# Reading an Interface: Designing a Minibinder for Nicotinamide-Nucleotide Amidase

The target is nicotinamide-nucleotide amidase from Adhaeribacter, possibly one domain of it. The binder is a 68-residue minibinder. The structures and binding effects described here are plausible, but all are computed, not measured.

Target sequence: MNATDLTRIVTKLRDKKLTIAFAESVTGGMLISEFVKAKGASDVLLGSIVTYAEEVKQKVLGVKKQTLKLYTAESQQVTNEMVLGLYKLLNAEMCVAVTGLSGQGASETSEKPVGTVFFSIYCKSRVEEFRQEFAQENGDIRKQAAEFIFEKIETTIDRHFERE

Starting design: MKFKNEYRDMDLLELIDRMSDEELSEYLRLYTEARKEVKGEQGNSPLDEEEEEEFDEKLEELTAEYYE

Folding the sequences together gives this model.
Amino acid sequence: MNATDLTRIVTKLRDKKLTIAFAESVTGGMLISEFVKAKGASDVLLGSIVTYAEEVKQKVLGVKKQTLKLYTAESQQVTNEMVLGLYKLLNAEMCVAVTGLSGQGASETSEKPVGTVFFSIYCKSRVEEFRQEFAQENGDIRKQAAEFIFEKIETTIDRHFERE
Amino acid sequence: MKFKNEYRDMDLLELIDRMSDEELSEYLRLYTEARKEVKGEQGNSPLDEEEEEEFDEKLEELTAEYYE
């Protein structure tokens, strides 16, 4: 998603008086790095919290150790807890969290191959959940994930904040 | 595990403030399950109005046995 597309998202957020924040893991800060390219991003953006290690997810975002043990860090369940922890800390109207598998490692399975990414968007007392498998041959999985979630952010704004 | 009956009337914003960490984790597990029943395993769009109603009904169904 280019700067013009991101500026459209910022305009929609600002017009509806919505702030946005990120909780990143696999993307390593890429979501906020891309988002700030949008004109006017500072009007809506609170920030991003990068909780890469499991311990940091627990200490900073309050992710439960039991959830990490039962589902691993790369799961919808952990991502949902990250997004709610982010909301408790920052109170942005729209909170976005992401986890996933960007490289070869011991954690991938046939059910969660490399390129599997989980997303949560919290807004209006609801959590929207997304899961996508990105192909490494199509480029950096983190970049593909960023493009995907920015499209979902825009769709979520349109769907849940339609013509308010 | 049991949920307090007062949780029945709360939205997620209120539940975040009221539930223990363990209660919220179990609630979120049921939340994801309800969403899967409405959207399927690979549903990748936000819920529309009809799906929100269907989701709310499913979530109530899945959580019903936890109260008391």

The starting design sits across two kinds of surface. Leu12, Leu13 and Ile16 on its helix 2, with Leu24 and Leu28 on helix 3, cover a helical patch of the target around Leu84 and Tyr87. Ser25 hydrogen-bonds to the target's Thr67 and Glu81. Farther along helix 3, Tyr31, Thr32 and Arg35 meet the target's strand residues Val127 to Glu129, and Arg35 forms a salt bridge with the target's Glu128. A binder loop carrying Asn44, Pro46 and Leu47 reaches the target's Phe130, Gln132 and Arg159. On helix 4, Glu52 and Asp56 pair with the target's Arg126.

Each step below mutates the running best, which at first is this design.

## Step 1: Glu41Pro + Gly43Ser + Asp48Thr

Problem: Three loop residues change. Glu41 has no steady contact, Gly43 lightly meets the target's Glu129, and Asp48 grazes the target's Arg159. What does the trio do?

Solution: Predicted binding is improved, and all three mutations join the running best. Ser43 now hydrogen-bonds to the backbone of the target's Glu129, and its own backbone bonds with that of Arg131. Serine offers a polar side chain where glycine has none, which may help, but the trio cannot be separated.

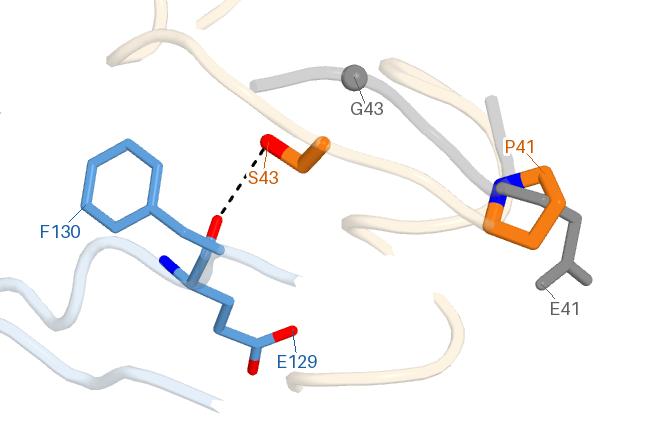
Gly43Ser and Glu41Pro, with old side chains gray, new ones orange, and the target's Glu129 and Phe130 blue. These views use one predicted model apiece and draw its polar contacts as dashes; the text goes by what most predictions agree on, which may be fewer bonds.

## Step 2: Leu12Val + Gln42Asn + Pro46Asp

Problem: Leu12 covers the target's Tyr122, Ser125 and Arg126. Gln42 lies on Arg131 and hydrogen-bonds to Glu133, while Pro46 touches Glu128, Phe130, Thr155, Thr156 and Arg159. Can all three change at once?

Solution: This mix is predicted to weaken binding greatly, so it is dropped. Asp46 gains a salt bridge with the target's Arg159, and Asn42 a hydrogen bond to Arg131. Val12 loses Arg126 but reaches Leu84. Valine's smaller side chain may cover less, though the step cannot show which mutation does the harm.

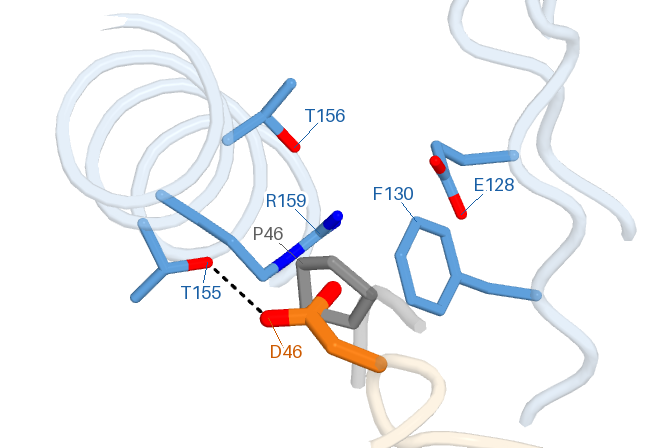
Pro46Asp near the target's Glu128, Phe130, Thr155, Thr156 and Arg159.

## Step 3: Pro46Asp

Problem: Now the proline mutation stands alone, against the same five target contacts. Does the acid suit this spot?

Solution: Predicted binding is essentially unchanged, and Pro46 stays. Asp46 pairs with the target's Arg159 but lies near Glu128, which is also negative, and gives up Phe130. The gain and the loss of contacts may roughly cancel. By itself, then, this mutation does not account for the large drop in step 2.

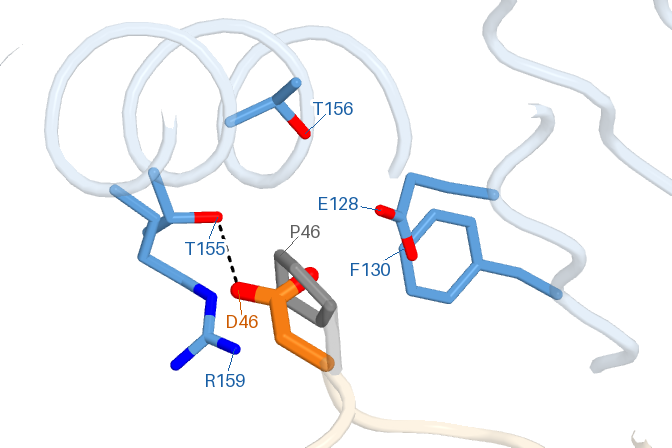
Pro46Asp alone, with the target's Glu128, Phe130, Thr155, Thr156 and Arg159.

## Step 4: Ser43Gln

Problem: Ser43 hydrogen-bonds to the backbone of the target's Glu129 and, through its own backbone, to Arg131. What does a longer polar side chain do here?

Solution: The mutation is computed to be neutral and is not kept. Gln43 lies against the target's Phe130 and Arg131 and keeps the backbone pairing, but the side-chain bond to Glu129 goes, as do neighboring Gln42's contacts. New surface contact probably offsets lost hydrogen bonds.

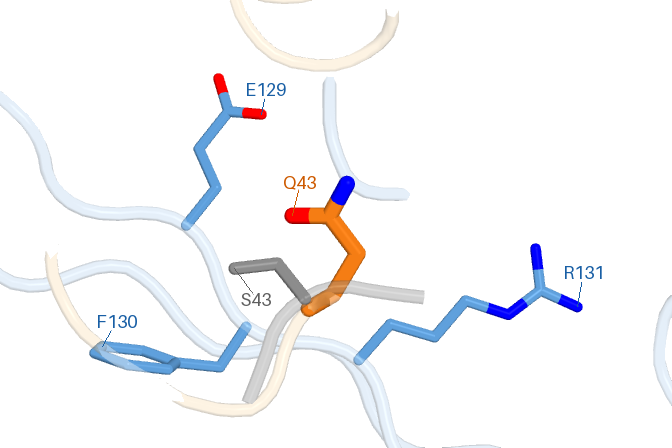
Ser43Gln beside the target's Glu129, Phe130 and Arg131.

## Step 5: Ser43Asp

Problem: The same serine, with the same two hydrogen bonds, becomes an acid of modest size. How does it fare?

Solution: Predicted affinity decreases sharply, and Ser43 stays. Asp43 keeps no steady contact with the target, although Asn44 picks up hydrogen bonds to Arg131 and Gln132. A negative charge is probably unwelcome near the target's Glu129, whereas neutral glutamine is tolerated.

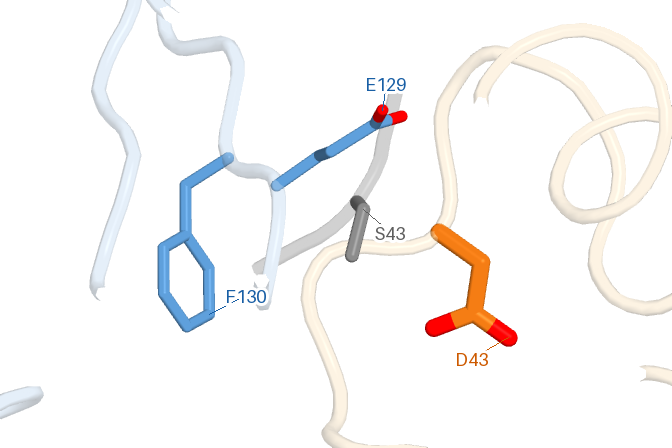
Ser43Asp with the target's Glu129 and Phe130.

## Step 6: Ile16Leu

Problem: Ile16 rests on the target's Leu84, Lys88 and Tyr122. Does it matter which of two equally greasy side chains sits here?

Solution: Hardly: predicted binding is about unchanged, and isoleucine remains. Leu16 keeps Leu84 and Lys88 but leaves Tyr122. The similar size and nonpolar character of the two residues likely explain the tie.

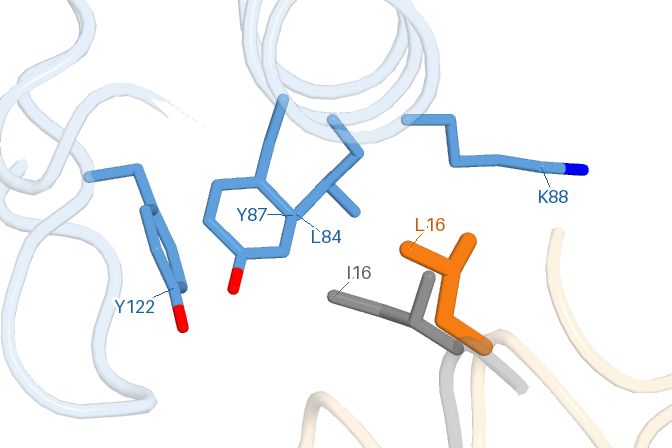
Ile16Leu against the target's Leu84, Tyr87, Lys88 and Tyr122.

## Step 7: Ser25Lys

Problem: Ser25 hydrogen-bonds to the target's Thr67 and Glu81. Lysine is longer and positively charged, and Glu81 is negative. Is that a good exchange?

Solution: The mutation is computed to be strongly unfavorable and is rejected. Lys25 only brushes Gln66, Thr67, Leu70 and Glu81 on the target, and both hydrogen bonds vanish. The long side chain probably fits poorly where a small one sits, and the opposite charge does not make up for it.

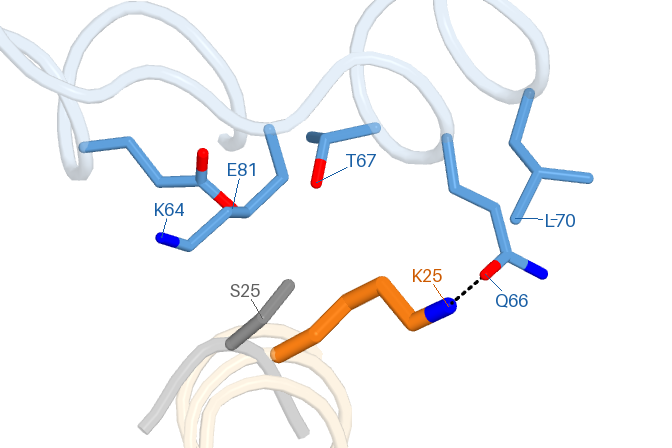
Ser25Lys near the target's Lys64, Gln66, Thr67, Leu70 and Glu81.

## Step 8: Leu12Val + Tyr31Leu + Thr32Ser

Problem: Leu12 covers the target's Tyr122, Ser125 and Arg126. Tyr31 touches Val127 and hydrogen-bonds to its backbone. Thr32 contacts Gln76 and Glu129 and hydrogen-bonds to Asn80 and Glu129. What follows when all three are altered?

Solution: Together they are predicted to weaken binding greatly, and none is kept. Leu31 still covers Val127 but, being nonpolar, cannot replace tyrosine's side-chain hydrogen bond. Ser32 keeps only the bond to Glu129. These losses fit the drop, but its source remains shared.

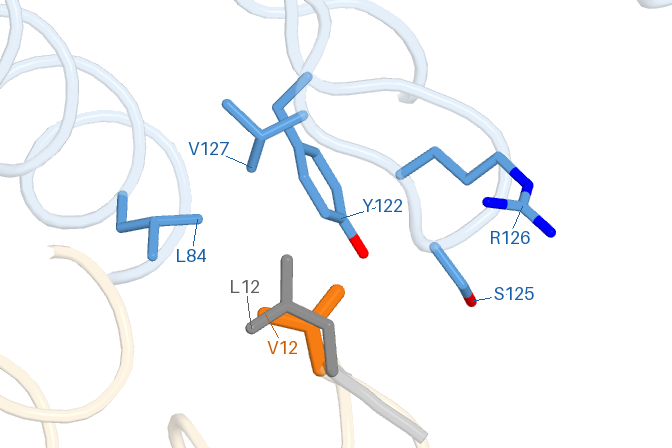
Leu12Val with the target's Leu84, Tyr122, Ser125, Arg126 and Val127.

## Step 9: Glu22Lys + Leu28Glu + Leu47Phe

Problem: Glu22 grazes the target's Lys64. Leu28 covers Asn80, Glu81 and Leu84, and the backbone of Leu47 hydrogen-bonds to Glu128 and Arg159. Will a charge in place of Leu28 be costly?

Solution: Predicted binding is about the same, so the running best stands. The binder shifts in its modelled position. Glu28 sits close to the like-charged Glu81, Phe47 lies on Glu128, and Lys22 loses steady contact. Leu13 gains contacts with the target's Leu84 and Lys88, which may compensate.

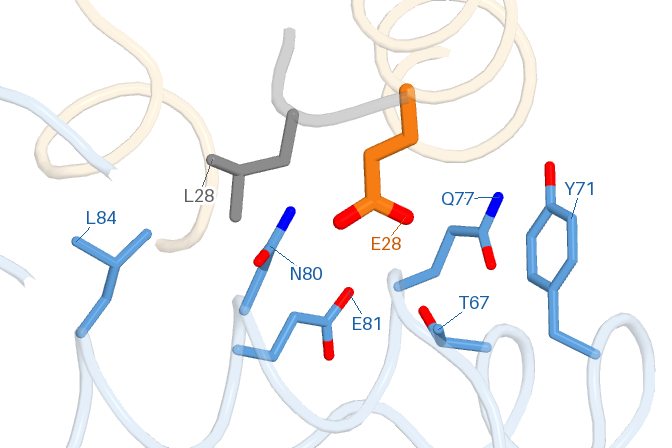
Leu28Glu near the target's Thr67, Tyr71, Gln77, Asn80, Glu81 and Leu84.

## Step 10: Thr32Lys + Thr48Glu + Glu52Gln

Problem: Thr32 bonds to the target's Asn80 and Glu129, and Thr48 grazes Arg159. Glu52 touches Arg126 and forms a salt bridge with Arg159, though Glu128 lies close by. What do three changes of charge do?

Solution: Predicted affinity decreases by a large margin, and the trio is discarded. The modelled complex is too uncertain to give trustworthy new contacts. Neutral Gln52 cannot form the old salt bridge, a possible part of the loss.

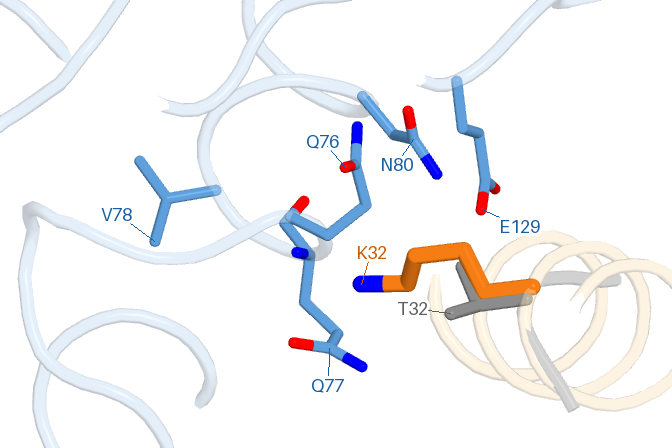
Thr32Lys laid onto the earlier design's pose, near the target's Gln76, Gln77, Val78, Asn80 and Glu129.

## Step 11: Asp21Glu + Leu28Val + Arg35Glu

Problem: Asp21 touches the target's Lys64 and forms a salt bridge with Lys88. Leu28 covers Asn80, Glu81 and Leu84. Arg35 pairs with Glu128 and hydrogen-bonds to the backbone of Glu129. Does the interface survive this set?

Solution: The set is computed to be highly unfavorable and goes no further. Glu35 keeps its bond to the Glu129 backbone, but now faces two target acids with a negative charge of its own. That repulsion is a likely contributor. Val28 also loses Leu84, and Glu21 the salt bridge.

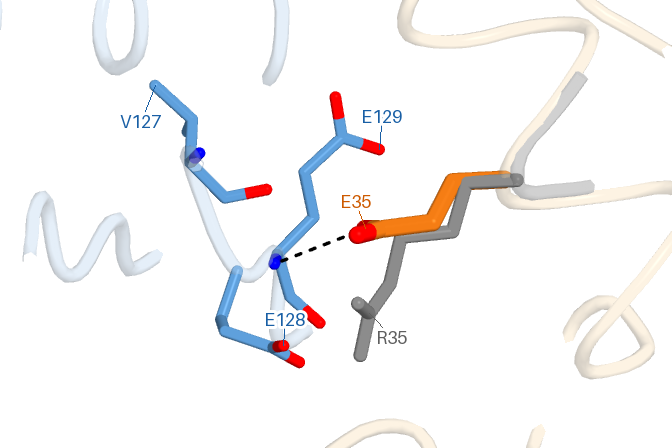
Arg35Glu facing the target's Val127, Glu128 and Glu129.

## Step 12: Leu12Met + Ile16Val + Tyr31Glu

Problem: Leu12 and Ile16 both touch the target's Tyr122, and also reach Arg126 and Leu84 respectively. Tyr31 bonds to the Val127 backbone. What happens when all three are replaced?

Solution: Predicted binding is greatly reduced, and the running best is untouched. Met12 loses Arg126, Val16 loses Tyr122, and Glu31 merely skims Val127 and Glu129. Placing an acid near Glu129 is probably unhelpful, but the blame cannot be divided.

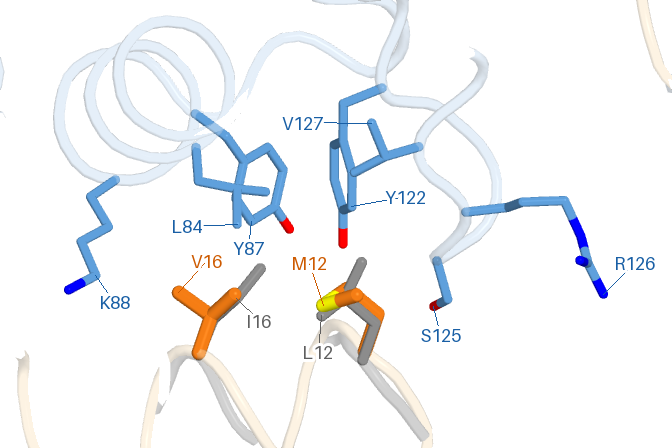
Leu12Met and Ile16Val with the target's Leu84, Tyr87, Lys88, Tyr122, Ser125, Arg126 and Val127.

## Step 13: Leu13Ile + Leu28Ile + Phe55Tyr

Problem: Leu13 lies on the target's Tyr87, Leu28 on Asn80, Glu81 and Leu84, and Phe55 grazes Arg126. Are these near relatives interchangeable?

Solution: Not as a group: the step is predicted to weaken binding, and it is left out. Ile13 adds Tyr122, but Ile28 trades Asn80 and Leu84 for Gln77, and Leu12 loses Tyr122 and Ser125. The branched side chains may fill the space differently.

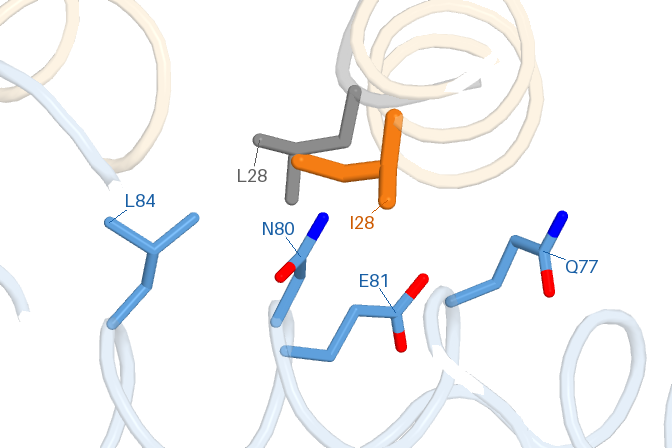
Leu28Ile beside the target's Gln77, Asn80, Glu81 and Leu84.

## Step 14: Tyr31Leu + Ser43Leu + Leu47Trp

Problem: Tyr31 bonds to the target's Val127 backbone, Ser43 to the Glu129 backbone, and the backbone of Leu47 to Glu128 and Arg159. Can greasier side chains take over?

Solution: Predicted binding is sharply reduced, and the mutations are abandoned. The model does not place the binder reliably, so new contacts cannot be read. Leucine's inability to make side-chain hydrogen bonds at 31 and 43 is one plausible reason.

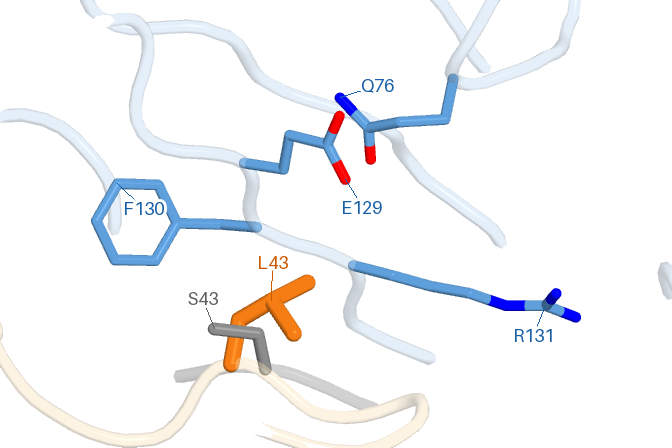
Ser43Leu near the target's Gln76, Glu129, Phe130 and Arg131.

## Step 15: Asp11Glu + Leu24Thr + Gln42Glu

Problem: Asp11 hydrogen-bonds to the target's Ser125, Leu24 covers Leu84, and Gln42 touches Arg131 and bonds to Glu133. How much do these three contacts matter together?

Solution: Little, by this estimate: predicted binding is roughly unchanged, and the mutations are not adopted. Glu11 only grazes Ser125, Thr24 moves to Lys64, and Glu42 has no steady contact. Asn44 gains bonds to Arg131 and Gln132, but the contacts do not clearly explain the balance.

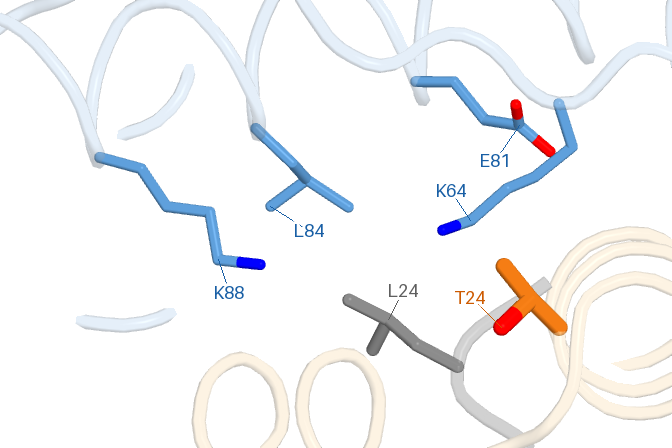
Leu24Thr with the target's Lys64, Glu81, Leu84 and Lys88.

## Step 16: Leu12Tyr

Problem: Leu12, on the target's Tyr122, Ser125 and Arg126, now changes alone. Is a large aromatic ring a better cover?

Solution: Predicted affinity decreases strongly, and Leu12 stays. Tyr12 reaches the target's Leu84, Ser125 and Val127 but leaves Tyr122 and Arg126, while Asp11 loses its contact with Ser125. The ring is probably too bulky for leucine's place.

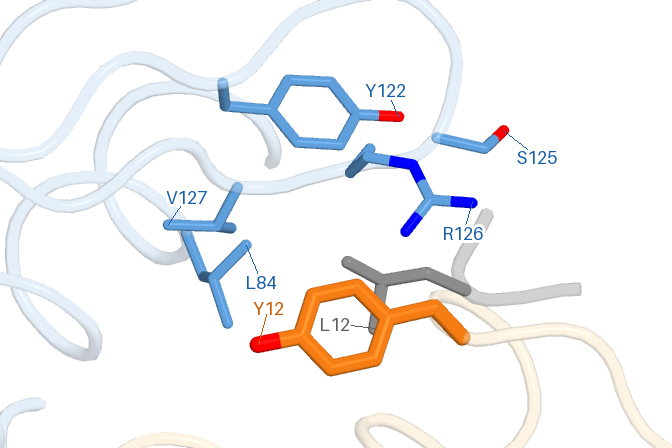
Leu12Tyr among the target's Leu84, Tyr122, Ser125, Arg126 and Val127.

## Step 17: Pro46Leu

Problem: Pro46 still touches the target's Glu128, Phe130, Thr155, Thr156 and Arg159. Aspartate made no difference here. What about leucine?

Solution: This mutation is predicted to strengthen binding, and Leu46 enters the running best. It keeps every one of those contacts except Thr156, even as nearby hydrogen bonds from Gln42, Ser43 and Leu47 are lost. A larger nonpolar side chain likely suits the surface around Phe130.

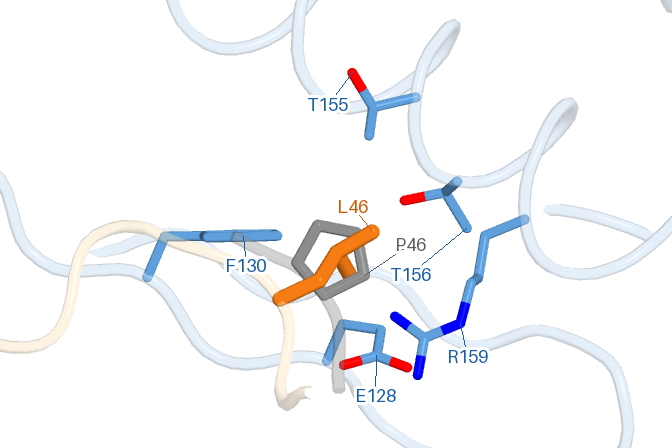
Pro46Leu on the target's Glu128, Phe130, Thr155, Thr156 and Arg159.

## Step 18: Asp11Thr + Arg35Tyr + Leu47Met

Problem: Asp11 bonds to the target's Ser125, Arg35 forms a salt bridge with Glu128, and the backbone of Leu47 bonds to Arg159. Can the salt bridge be given up?

Solution: In this company, yes: predicted binding is about unchanged, and the running best keeps its residues. Tyr35 hydrogen-bonds to Glu128 and still covers Glu129, Thr11 only grazes Ser125, and Met47 keeps its backbone bond. Tyrosine can bond and cover surface without adding negative charge, which may be why it is tolerated.

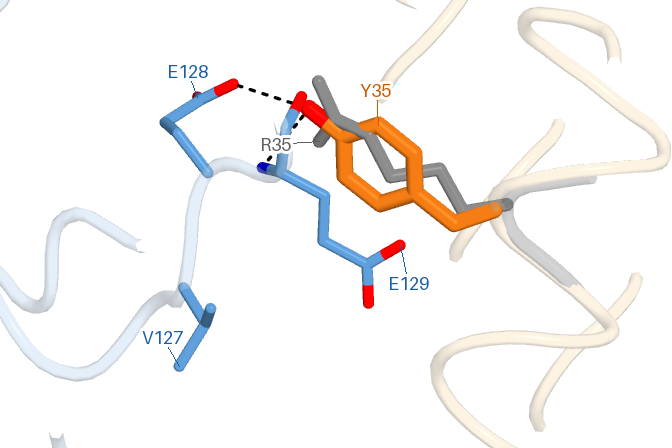
Arg35Tyr with the target's Val127, Glu128 and Glu129.

## The final design

The best design carries Glu41Pro, Gly43Ser, Pro46Leu and Asp48Thr, and its predicted binding is much stronger than the start's.

Final design: MKFKNEYRDMDLLELIDRMSDEELSEYLRLYTEARKEVKGPQSNSLLTEEEEEEFDEKLEELTAEYYE

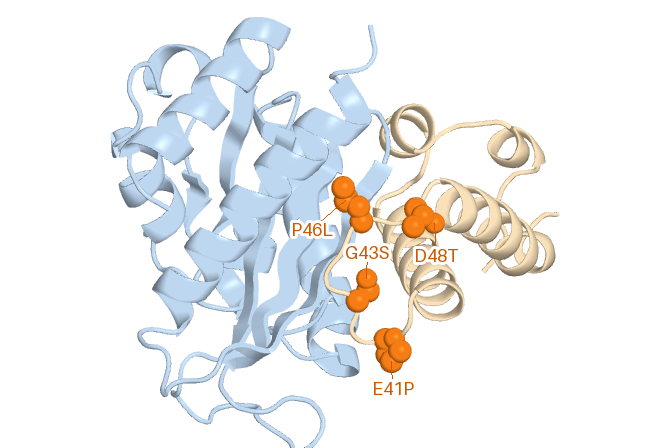
The whole final complex, with the target pale blue, the binder pale orange, and side chains that differ from the start as orange spheres.

## What this target wants from a binder

The predictions favor a nonpolar core over the target's helical patch. Leucine at 12 is the clearest case: tyrosine alone costs much, and valine and methionine appear only in groups that fail. Position 16 accepts isoleucine or leucine. Leucine at 28 looks sensible but not essential, since glutamate passes within one mixed step.

Beside that core, position 25 wants a small polar side chain that bonds to the target's Thr67 and Glu81, and long lysine is best avoided. Tyr31 and Thr32 are worth keeping for their hydrogen bonds, though their replacements were tested only in groups.

Against the target's acidic Glu128 and Glu129, position 35 favors arginine, with tyrosine a possible substitute; glutamate there is a poor bet. Position 43 favors a neutral polar residue, serine or glutamine, and not aspartate. Position 46 favors leucine, which covers the surface around the target's Phe130 and Arg159. The general caution is to avoid adding negative charge near the target's acids unless, as with Asp46 and Arg159, a positive partner is in reach.